Building a nanobody against a FecR N-terminal domain protein: notes on the interface

This site poses a mixed chemical problem. Two helices and nearby loops present a greasy, partly aromatic patch flanked by both acidic and basic residues. A binder has to cover the patch with nonpolar side chains while placing charges of the right sign around it. The target is a FecR N-terminal domain-containing protein from Stenotrophomonas, and the binder is a nanobody (VHH). All structures and outcomes here come from a prediction model, not from measurement, and real binding may differ.

Target sequence: MPATAHQQAEFRFARESLARLWRSDMRQAERWARYDLIREHLVRQWPAQATRIDCMMLDWVSALRHPAPPAEATDTVRADPDCAK
Starting nanobody sequence: QVQLQESGGGLVQAGGSLRLSCAASGTTSSILGYGWYRQAPGKEREFVATIFSNGIIDYADSVKGRFTISRDNAKNTVYLQMNSLKPEDTAVYYCAVRPRTAAGGRYWGQGTQVTVSS

Co-folded model of the target and the binder:
């Protein structure tokens, strides 16, 4: 089985898992704890791609959170330099 | 190895304010996110606030509207502005950082005491 096909399946499963967490009514601390477990599972399999996985997972979570209240206008929604296009 | 140094704790009257700071050093990798947690005597450590590299910010329900997390990426420093403090906010406050490493995980500071008197 090609590593690319396996990775694609794992990424789809992770995205669906995150969607379930953010659609639930669980506490935010619990969502972030589950986020950490999902990240650990993916990064352990592809440790050289940790930054790519982080950027992808945070983009998925950001999309799931709309609309998110801004905490501080000067720090809100800046491009992550590690994740530039 | 990441090292974290919290500062800004102390004794304050109820209704008062404190600003905590936490500087991260010792890493060559960028920081995925920062967090603040607290632990009162005899209780489990609880989540307070988090801020991620892409601007995601979340708070525990008990501090929303009173506490503000922010960061200065140039200094690898996270802040917690705590307003309208209550005696139940009394705890040791810990900062945590999630570096972008293959090992993952979170690194924890040694903590700073916040005591709110009535």
């Amino acid at each position: 089985m090609p590593a690319t096909a396996h990775q694609q399946a794992e990424f789809r499963f992770a995205r669906e898992s995150l969607a379930r967490l953010w659609r639930s009514d669980m506490r935010q601390a619990e969502r972030w704890a589950r986020y950490d477990l999902i990240r650990e599972h993916l990064v352990r399999q592809w440790p050289a791609q940790a930054t790519r996985i982080d950027c992808m997972m945070l983009d998925w979570v950001s999309a799931l959170r709309h609309p998110a209240p801004p905490a501080e206008a000067t720090d809100t929604v800046r491009a992550d330099p590690d994740c530039a296009k | 190895q990441v090292q974290l140094q919290e500062s800004g704790g102390g004794l304050v009257q109820a209704g008062g304010s404190l600003r905590l700071s936490c500087a991260a050093s010792g890493t060559t990798s960028s920081i995925l996110g920062y967090g603040w947690y607290r632990q009162a005597p005899g209780k489990e450590r609880e989540f307070v606030a988090t801020i991620f590299s892409n601007g995601i910010i979340d708070y525990a329900d008990s501090v929303k509207g009173r506490f503000t997390i922010s960061r200065d990426n140039a200094k690898n420093t996270v802040y917690l502005q705590m307003n309208s403090l209550k005696p139940e906010d009394t705890a040791v406050y810990y900062c945590a950082v999630r570096p972008r490493t293959a090992a993952g995980g979170r690194y924890w500071g040694q903590g700073t005491q916040v005591t709110v008197s009535s």

Residues are numbered sequentially along each chain shown. In the starting model, binder Phe52 and Ile56 (both CDR2) cover target Trp32, with Leu58 and Val61 close by. Binder Asp58 (CDR2) pairs with target Arg65. From CDR3, Arg98 and Arg106 form salt bridges with target Asp36, while Arg100 reaches target Asp54, Asp80 and Asp82. This design is the first parent sequence.

Candidate 1 carries D58G, R98Y and R106T. Its predicted affinity is much lower, so the parent sequence stays. In the parent, Asp58 hydrogen-bonds to target Gln28 and Trp32 and forms a salt bridge with Arg65, while Arg98 and Arg106 both pair with Asp36. The model finds no dependable placement for the variant. A likely reason is that all three substitutions remove charges that had opposite partners on the target, though their separate effects are unknown.

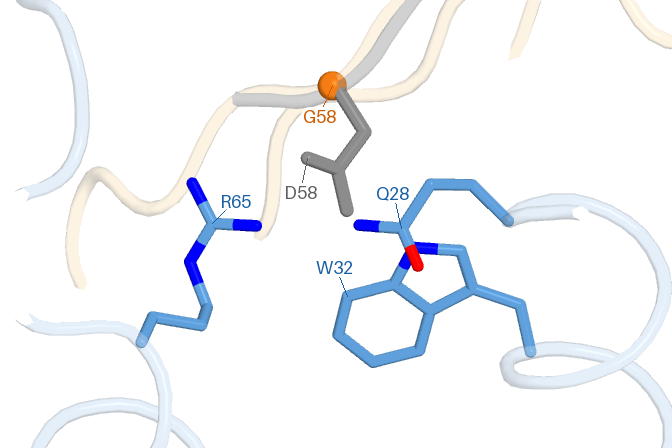
D58G laid onto the parent's pose, with the old side chain gray, the new residue orange, and target Gln28, Trp32 and Arg65 blue. Here and below, any dashes link polar atoms that lie close in one sampled model; the text goes by what most predictions agree on, which may be fewer bonds.

Candidate 2 carries R98I alone. It is predicted to bind far more weakly, and the parent sequence is kept. Arg98, in CDR3, forms a salt bridge with target Asp36; with isoleucine there, the model no longer settles on a pose. Isoleucine has no charge to offer an aspartate, which probably accounts for much of the loss.

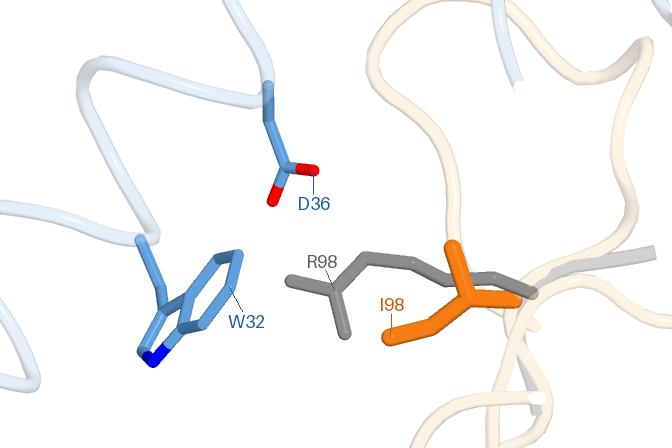
R98I laid onto the parent's pose, near target Trp32 and Asp36.

Candidate 3 carries S53I, R100K and T101S. The modelled interaction gets stronger, and all three substitutions pass into the new parent sequence. In CDR2, Ser53 gives up a hydrogen bond to target Asp80, and Ile53 packs against Cys83 instead. In CDR3, Arg100 loses its salt bridges with Asp54, Asp80 and Asp82, while Lys100 makes a backbone hydrogen bond to Arg39. Residue 101 keeps its own backbone hydrogen bond to Arg39. Ser30 also loses its bond to Asp82. The contacts don't explain why this is an improvement, and the three changes can't be ranked.

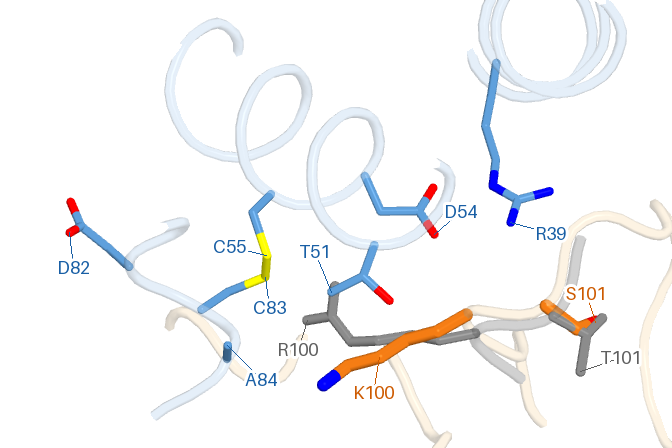
R100K and T101S in CDR3, with target Arg39, Thr51, Asp54, Cys55, Asp82, Cys83 and Ala84.

Candidate 4 carries I57T alone. It scores about level with the parent sequence, which is retained. Residue 57, in CDR2, holds target Arg65 through a backbone hydrogen bond, and threonine keeps it. Asp58 shifts its salt bridge from Arg65 to Arg31, and Ser101 loses its bond to Arg39. The even result may reflect a contact at position 57 that doesn't depend on the side chain.

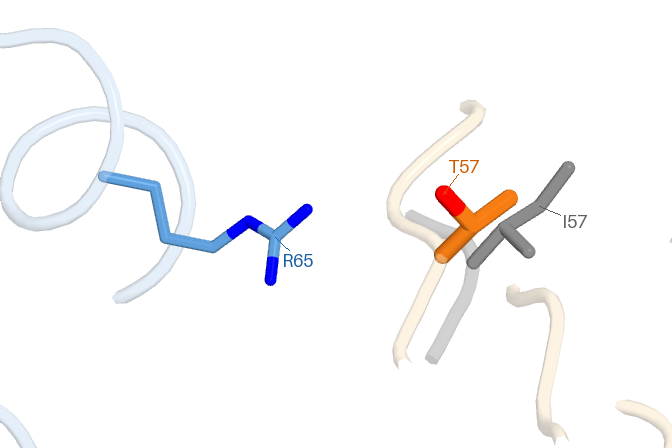
I57T beside target Arg65.

Candidate 5 carries L32G, T50I and A102L. The combination is computed to be strongly unfavorable, and the parent sequence remains. Leu32 (CDR1) packs against target Asp54 and Leu58, Thr50 (CDR2) against Trp32, and Ala102 (CDR3) against Pro47. None of these contacts can be traced in the variant, which has no reliable pose. Glycine removes the nonpolar side chain at 32, a plausible contributor, but the other two changes may matter as well.

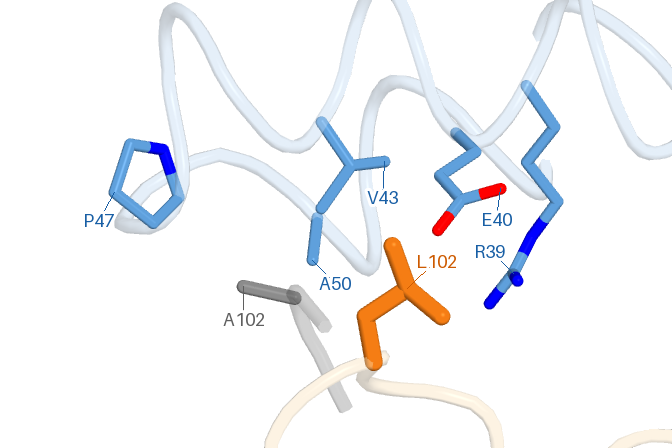
A102L near target Arg39, Glu40, Val43, Pro47 and Ala50.

Candidate 6 carries I53M, S101W and G105A. Predicted affinity is much lower, and nothing is carried forward. Ile53 packs against target Cys83, whereas Met53 only grazes Arg78 and Asp80. Trp101 replaces a backbone hydrogen bond to Arg39 with light contact to Arg39 and Ala50. Position 105 has little contact either way. Lys100 gains salt bridges with Asp80 and Asp82, evidently not enough to compensate. Tryptophan's bulk may be hard to fit where serine sat, but no single substitution can be blamed.

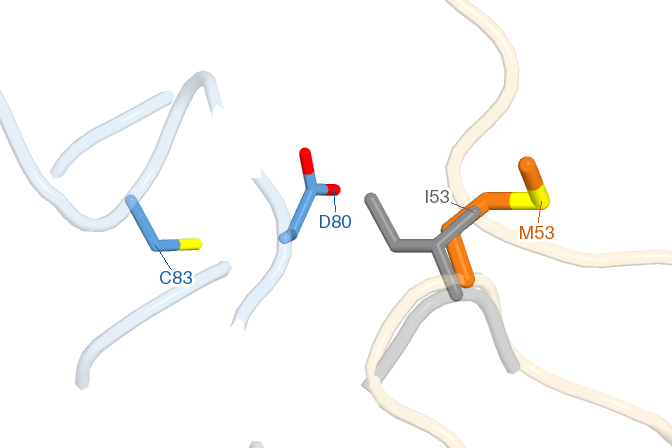
I53M near target Asp80 and Cys83.

Candidate 7 carries R98I, now placed in the updated parent sequence. Again it scores far below the parent, which stands. Arg98 still pairs with target Asp36 in this background, and the isoleucine variant again lacks a trustworthy pose. The repeat fits the same inference: an uncharged side chain can't replace arginine's attraction to the aspartate.

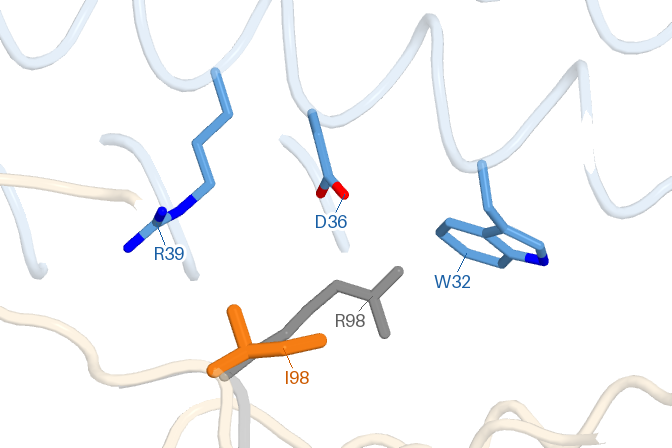
R98I in the updated parent, near target Trp32, Asp36 and Arg39.

Candidate 8 carries K100Y alone. It is predicted to bind much more weakly, so Lys100 stays. The tyrosine gains contacts, packing on target Thr51, Cys55, Asp82 and Cys83, and its backbone hydrogen bond moves from Arg39 to Thr51. Meanwhile Ile53 loses Cys83, and Ser101 loses its bond to Arg39. More contact is thus not better here; losing a positive charge in an acidic neighborhood may be part of the cost.

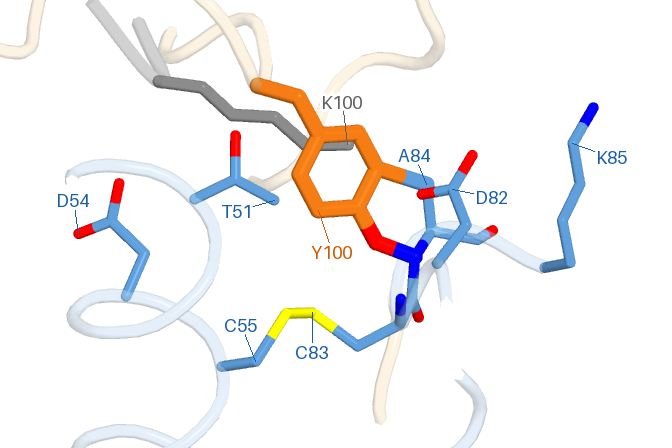
K100Y near target Thr51, Asp54, Cys55, Asp82, Cys83, Ala84 and Lys85.

Candidate 9 carries N54D, R98Y and P99R. The modelled interaction gets much weaker, leaving the parent sequence unchanged. Asn54 (CDR2) packs on target Leu58 and its side chain hydrogen-bonds to that residue's backbone. Arg98 pairs with Asp36, and Pro99 makes a backbone hydrogen bond to Arg39. No clear pose emerges for the variant. Tyrosine's lack of charge at 98 is a plausible factor, but the other two changes are not separated from it.

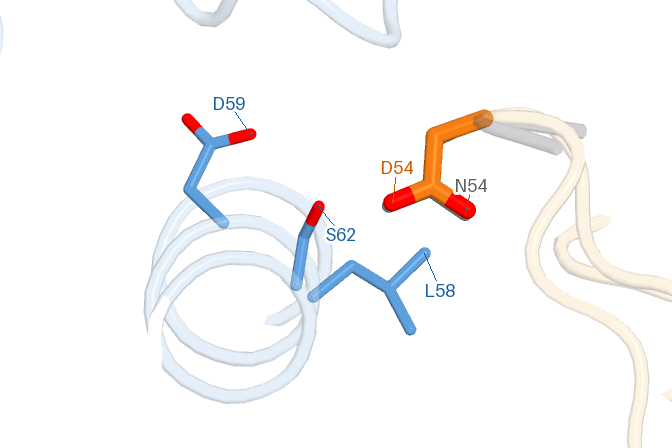
N54D laid onto the parent's pose, near target Leu58, Asp59 and Ser62.

Candidate 10 carries I53F, D58N and S101Q. It is computed to be highly unfavorable, and the parent sequence holds. Asp58 forms a salt bridge with target Arg65, Ile53 packs on Cys83, and Ser101 makes a backbone hydrogen bond to Arg39. The model can't place the variant convincingly. Asparagine is close to aspartate in size but uncharged, so losing the attraction to Arg65 may contribute.

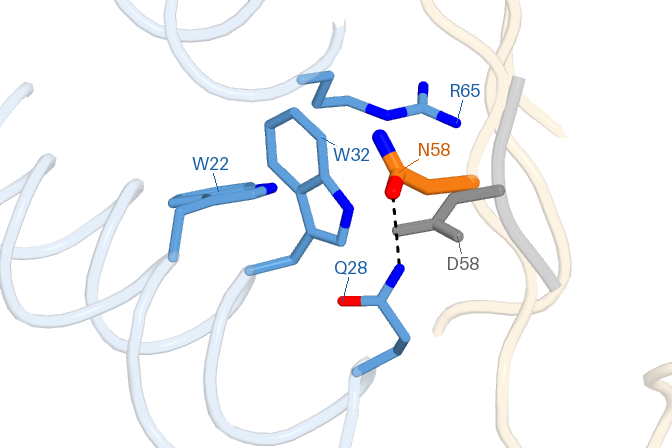
D58N near target Trp22, Gln28, Trp32 and Arg65.

Candidate 11 carries G33R, I57T and G105A. Predicted affinity is higher, and all three substitutions enter the new parent sequence. Gly33 (CDR1) has no steady contact, whereas Arg33 forms a salt bridge with target Asp36. Arg98 gives up that partner and sits near Arg39, a like charge. Phe52 adds packing on Tyr35, while Thr57 keeps its backbone bond to Arg65. The new charge pair at 33 is a reasonable explanation, though G33R is never tested alone.

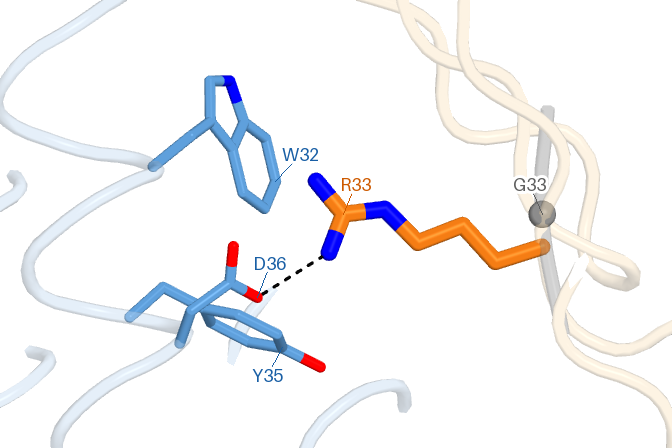
G33R near target Trp32, Tyr35 and Asp36.

Candidate 12 carries F52S, K100Y and A102M. It falls far below the parent sequence in predicted binding, and the parent is kept. Phe52 packs on target Trp32, Tyr35 and Leu58; Ser52 keeps only Leu58. Tyr100 still packs on Thr51 and Cys83, and Met102 gains packing on Pro47. Small, polar serine is a poor match for an aromatic patch, which may add to the penalty already seen for K100Y alone.

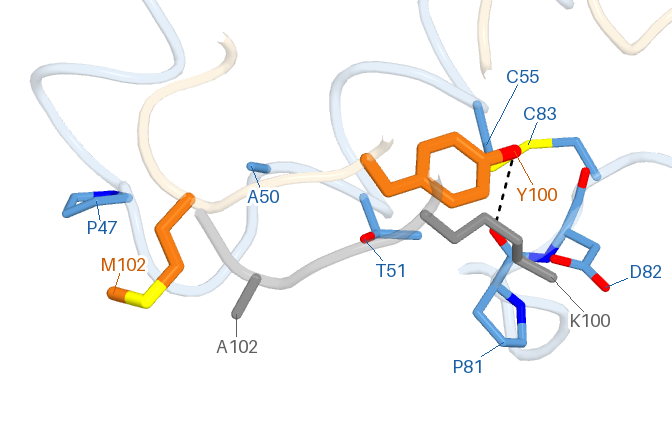
K100Y and A102M near target Pro47, Ala50, Thr51, Cys55, Pro81, Asp82 and Cys83.

Candidate 13 carries L32W, R33V and T50V. Binding is predicted to be much weaker, and none of the three is adopted. Trp32 spreads over target Asp54, Cys55, Leu58 and Cys83, and Val50 packs on Trp32. Val33, however, loses the salt bridge with Asp36, which Arg98 takes up again. Lys100 gives up its contacts with Thr51 and Cys83 for a salt bridge with Asp80. Loss of charge at 33 may weigh more than the added packing, but the set can't be untangled.

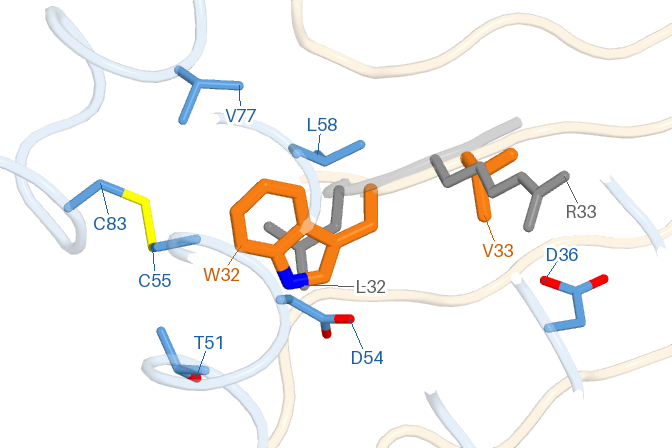
L32W and R33V near target Asp36, Thr51, Asp54, Cys55, Leu58, Val77 and Cys83.

Candidate 14 carries F52E, T57K and K100V. The model rates it far less favorable than the parent sequence, which continues. Phe52 covers target Trp32, Tyr35 and Leu58, Thr57 makes a backbone bond to Arg65, and Lys100 packs on Thr51 and Cys83. None of this is recovered in a dependable pose. Putting a charged glutamate against a largely nonpolar patch is one likely problem among three changes.

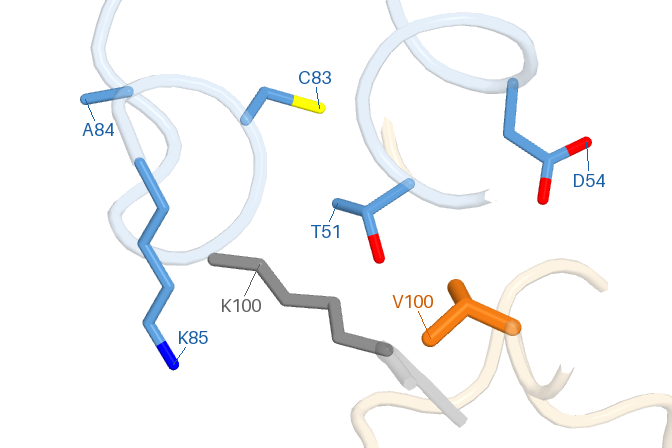
K100V near target Thr51, Asp54, Cys83, Ala84 and Lys85.

Candidate 15 carries F52W, R98D and G104W. Its predicted affinity is much lower, and the parent sequence stays in place. Trp52 keeps the packing on target Trp32, Tyr35 and Leu58. Asp98 has no steady contact, and Trp104 trades a backbone hydrogen bond to Arg39 for packing on Asp36 and Arg39. Reversing the charge at 98, near Asp36, may be harmful, but Trp104 is an equally open suspect.

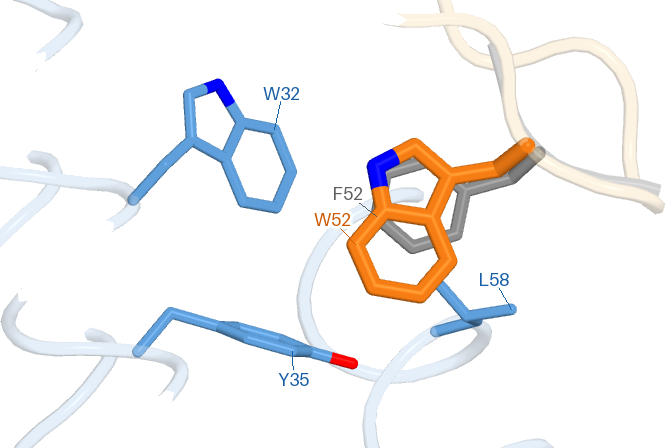
F52W near target Trp32, Tyr35 and Leu58.

Candidate 16 carries I56L alone. It is predicted to bind more tightly, and Leu56 joins the new parent sequence. Both side chains, in CDR2, pack on target Trp32, Val61, Ser62 and Arg65; leucine also reaches Leu58. Nearby, Asn54 gains a hydrogen bond to Ser62, and the Asp61 side chain gains one to the backbone of Gln28. Extra nonpolar contact with Leu58 probably helps.

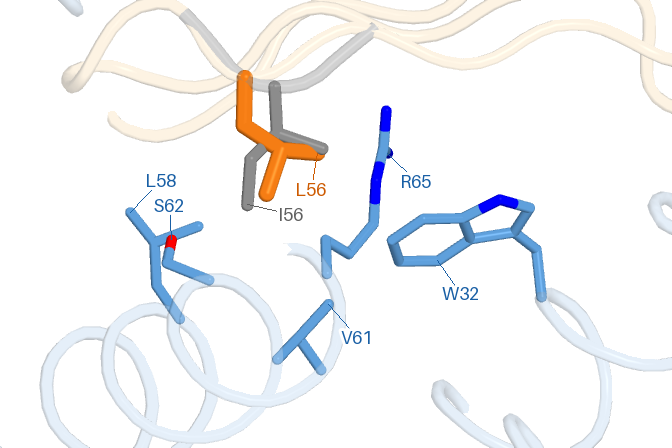
I56L near target Trp32, Leu58, Val61, Ser62 and Arg65.

Candidate 17 carries S101A alone. The computed result is about even, so the parent sequence keeps Ser101. The residue's backbone hydrogen bond to target Thr51 is present with either side chain. That probably explains the tie, since alanine removes only a hydroxyl group that has no recorded role.

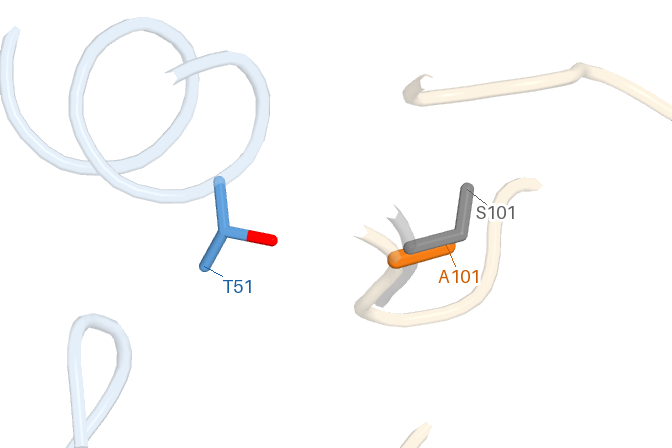
S101A near target Thr51.

The best-predicted design is therefore the parent sequence from candidate 16. It combines S53I, R100K, T101S, G33R, I57T, G105A and I56L, and it is predicted to bind far more tightly than the starting nanobody.

Final nanobody sequence: QVQLQESGGGLVQAGGSLRLSCAASGTTSSILRYGWYRQAPGKEREFVATIFINGLTDYADSVKGRFTISRDNAKNTVYLQMNSLKPEDTAVYYCAVRPKSAAGARYWGQGTQVTVSS

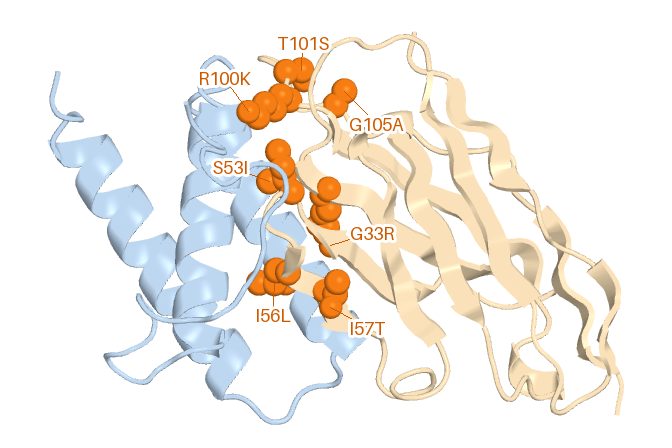
The whole final complex, with the target pale blue, the binder pale orange, and side chains that differ from the start as orange spheres.

What this target wants from a binder, as far as the predictions go, is a nonpolar center with well-placed charges around it. CDR2 supplies the center. Position 56 favors leucine over isoleucine against target Trp32, Leu58 and Val61, the clearest gain because it was tested alone. Position 52 appears to need a large aromatic side chain: serine and glutamate appear only in losing combinations, and tryptophan remains unresolved for the same reason. Isoleucine at 53 belongs to an improved set, while methionine and phenylalanine there appear only in weaker ones.

Around that center, charge matters. Arginine at 98 is strongly favored over isoleucine in two backgrounds, and arginine at 33 comes with a gain while offering target Asp36 a partner. Arg106 also pairs with Asp36 and is best kept. Aspartate at 58 suits target Arg65; glycine and asparagine there fare badly, though always alongside other changes. At 100, the predictions favor lysine, and tyrosine is costly on its own despite its added contacts.

Positions 57 and 101 work through their backbones, so isoleucine and threonine come out about even at 57, as do serine and alanine at 101. Bulkier residues at 101 appear only in losing sets. The main things to avoid are removing positive charge at 98 or 100, putting polar or charged groups at 52, and judging a substitution by how much surface it touches.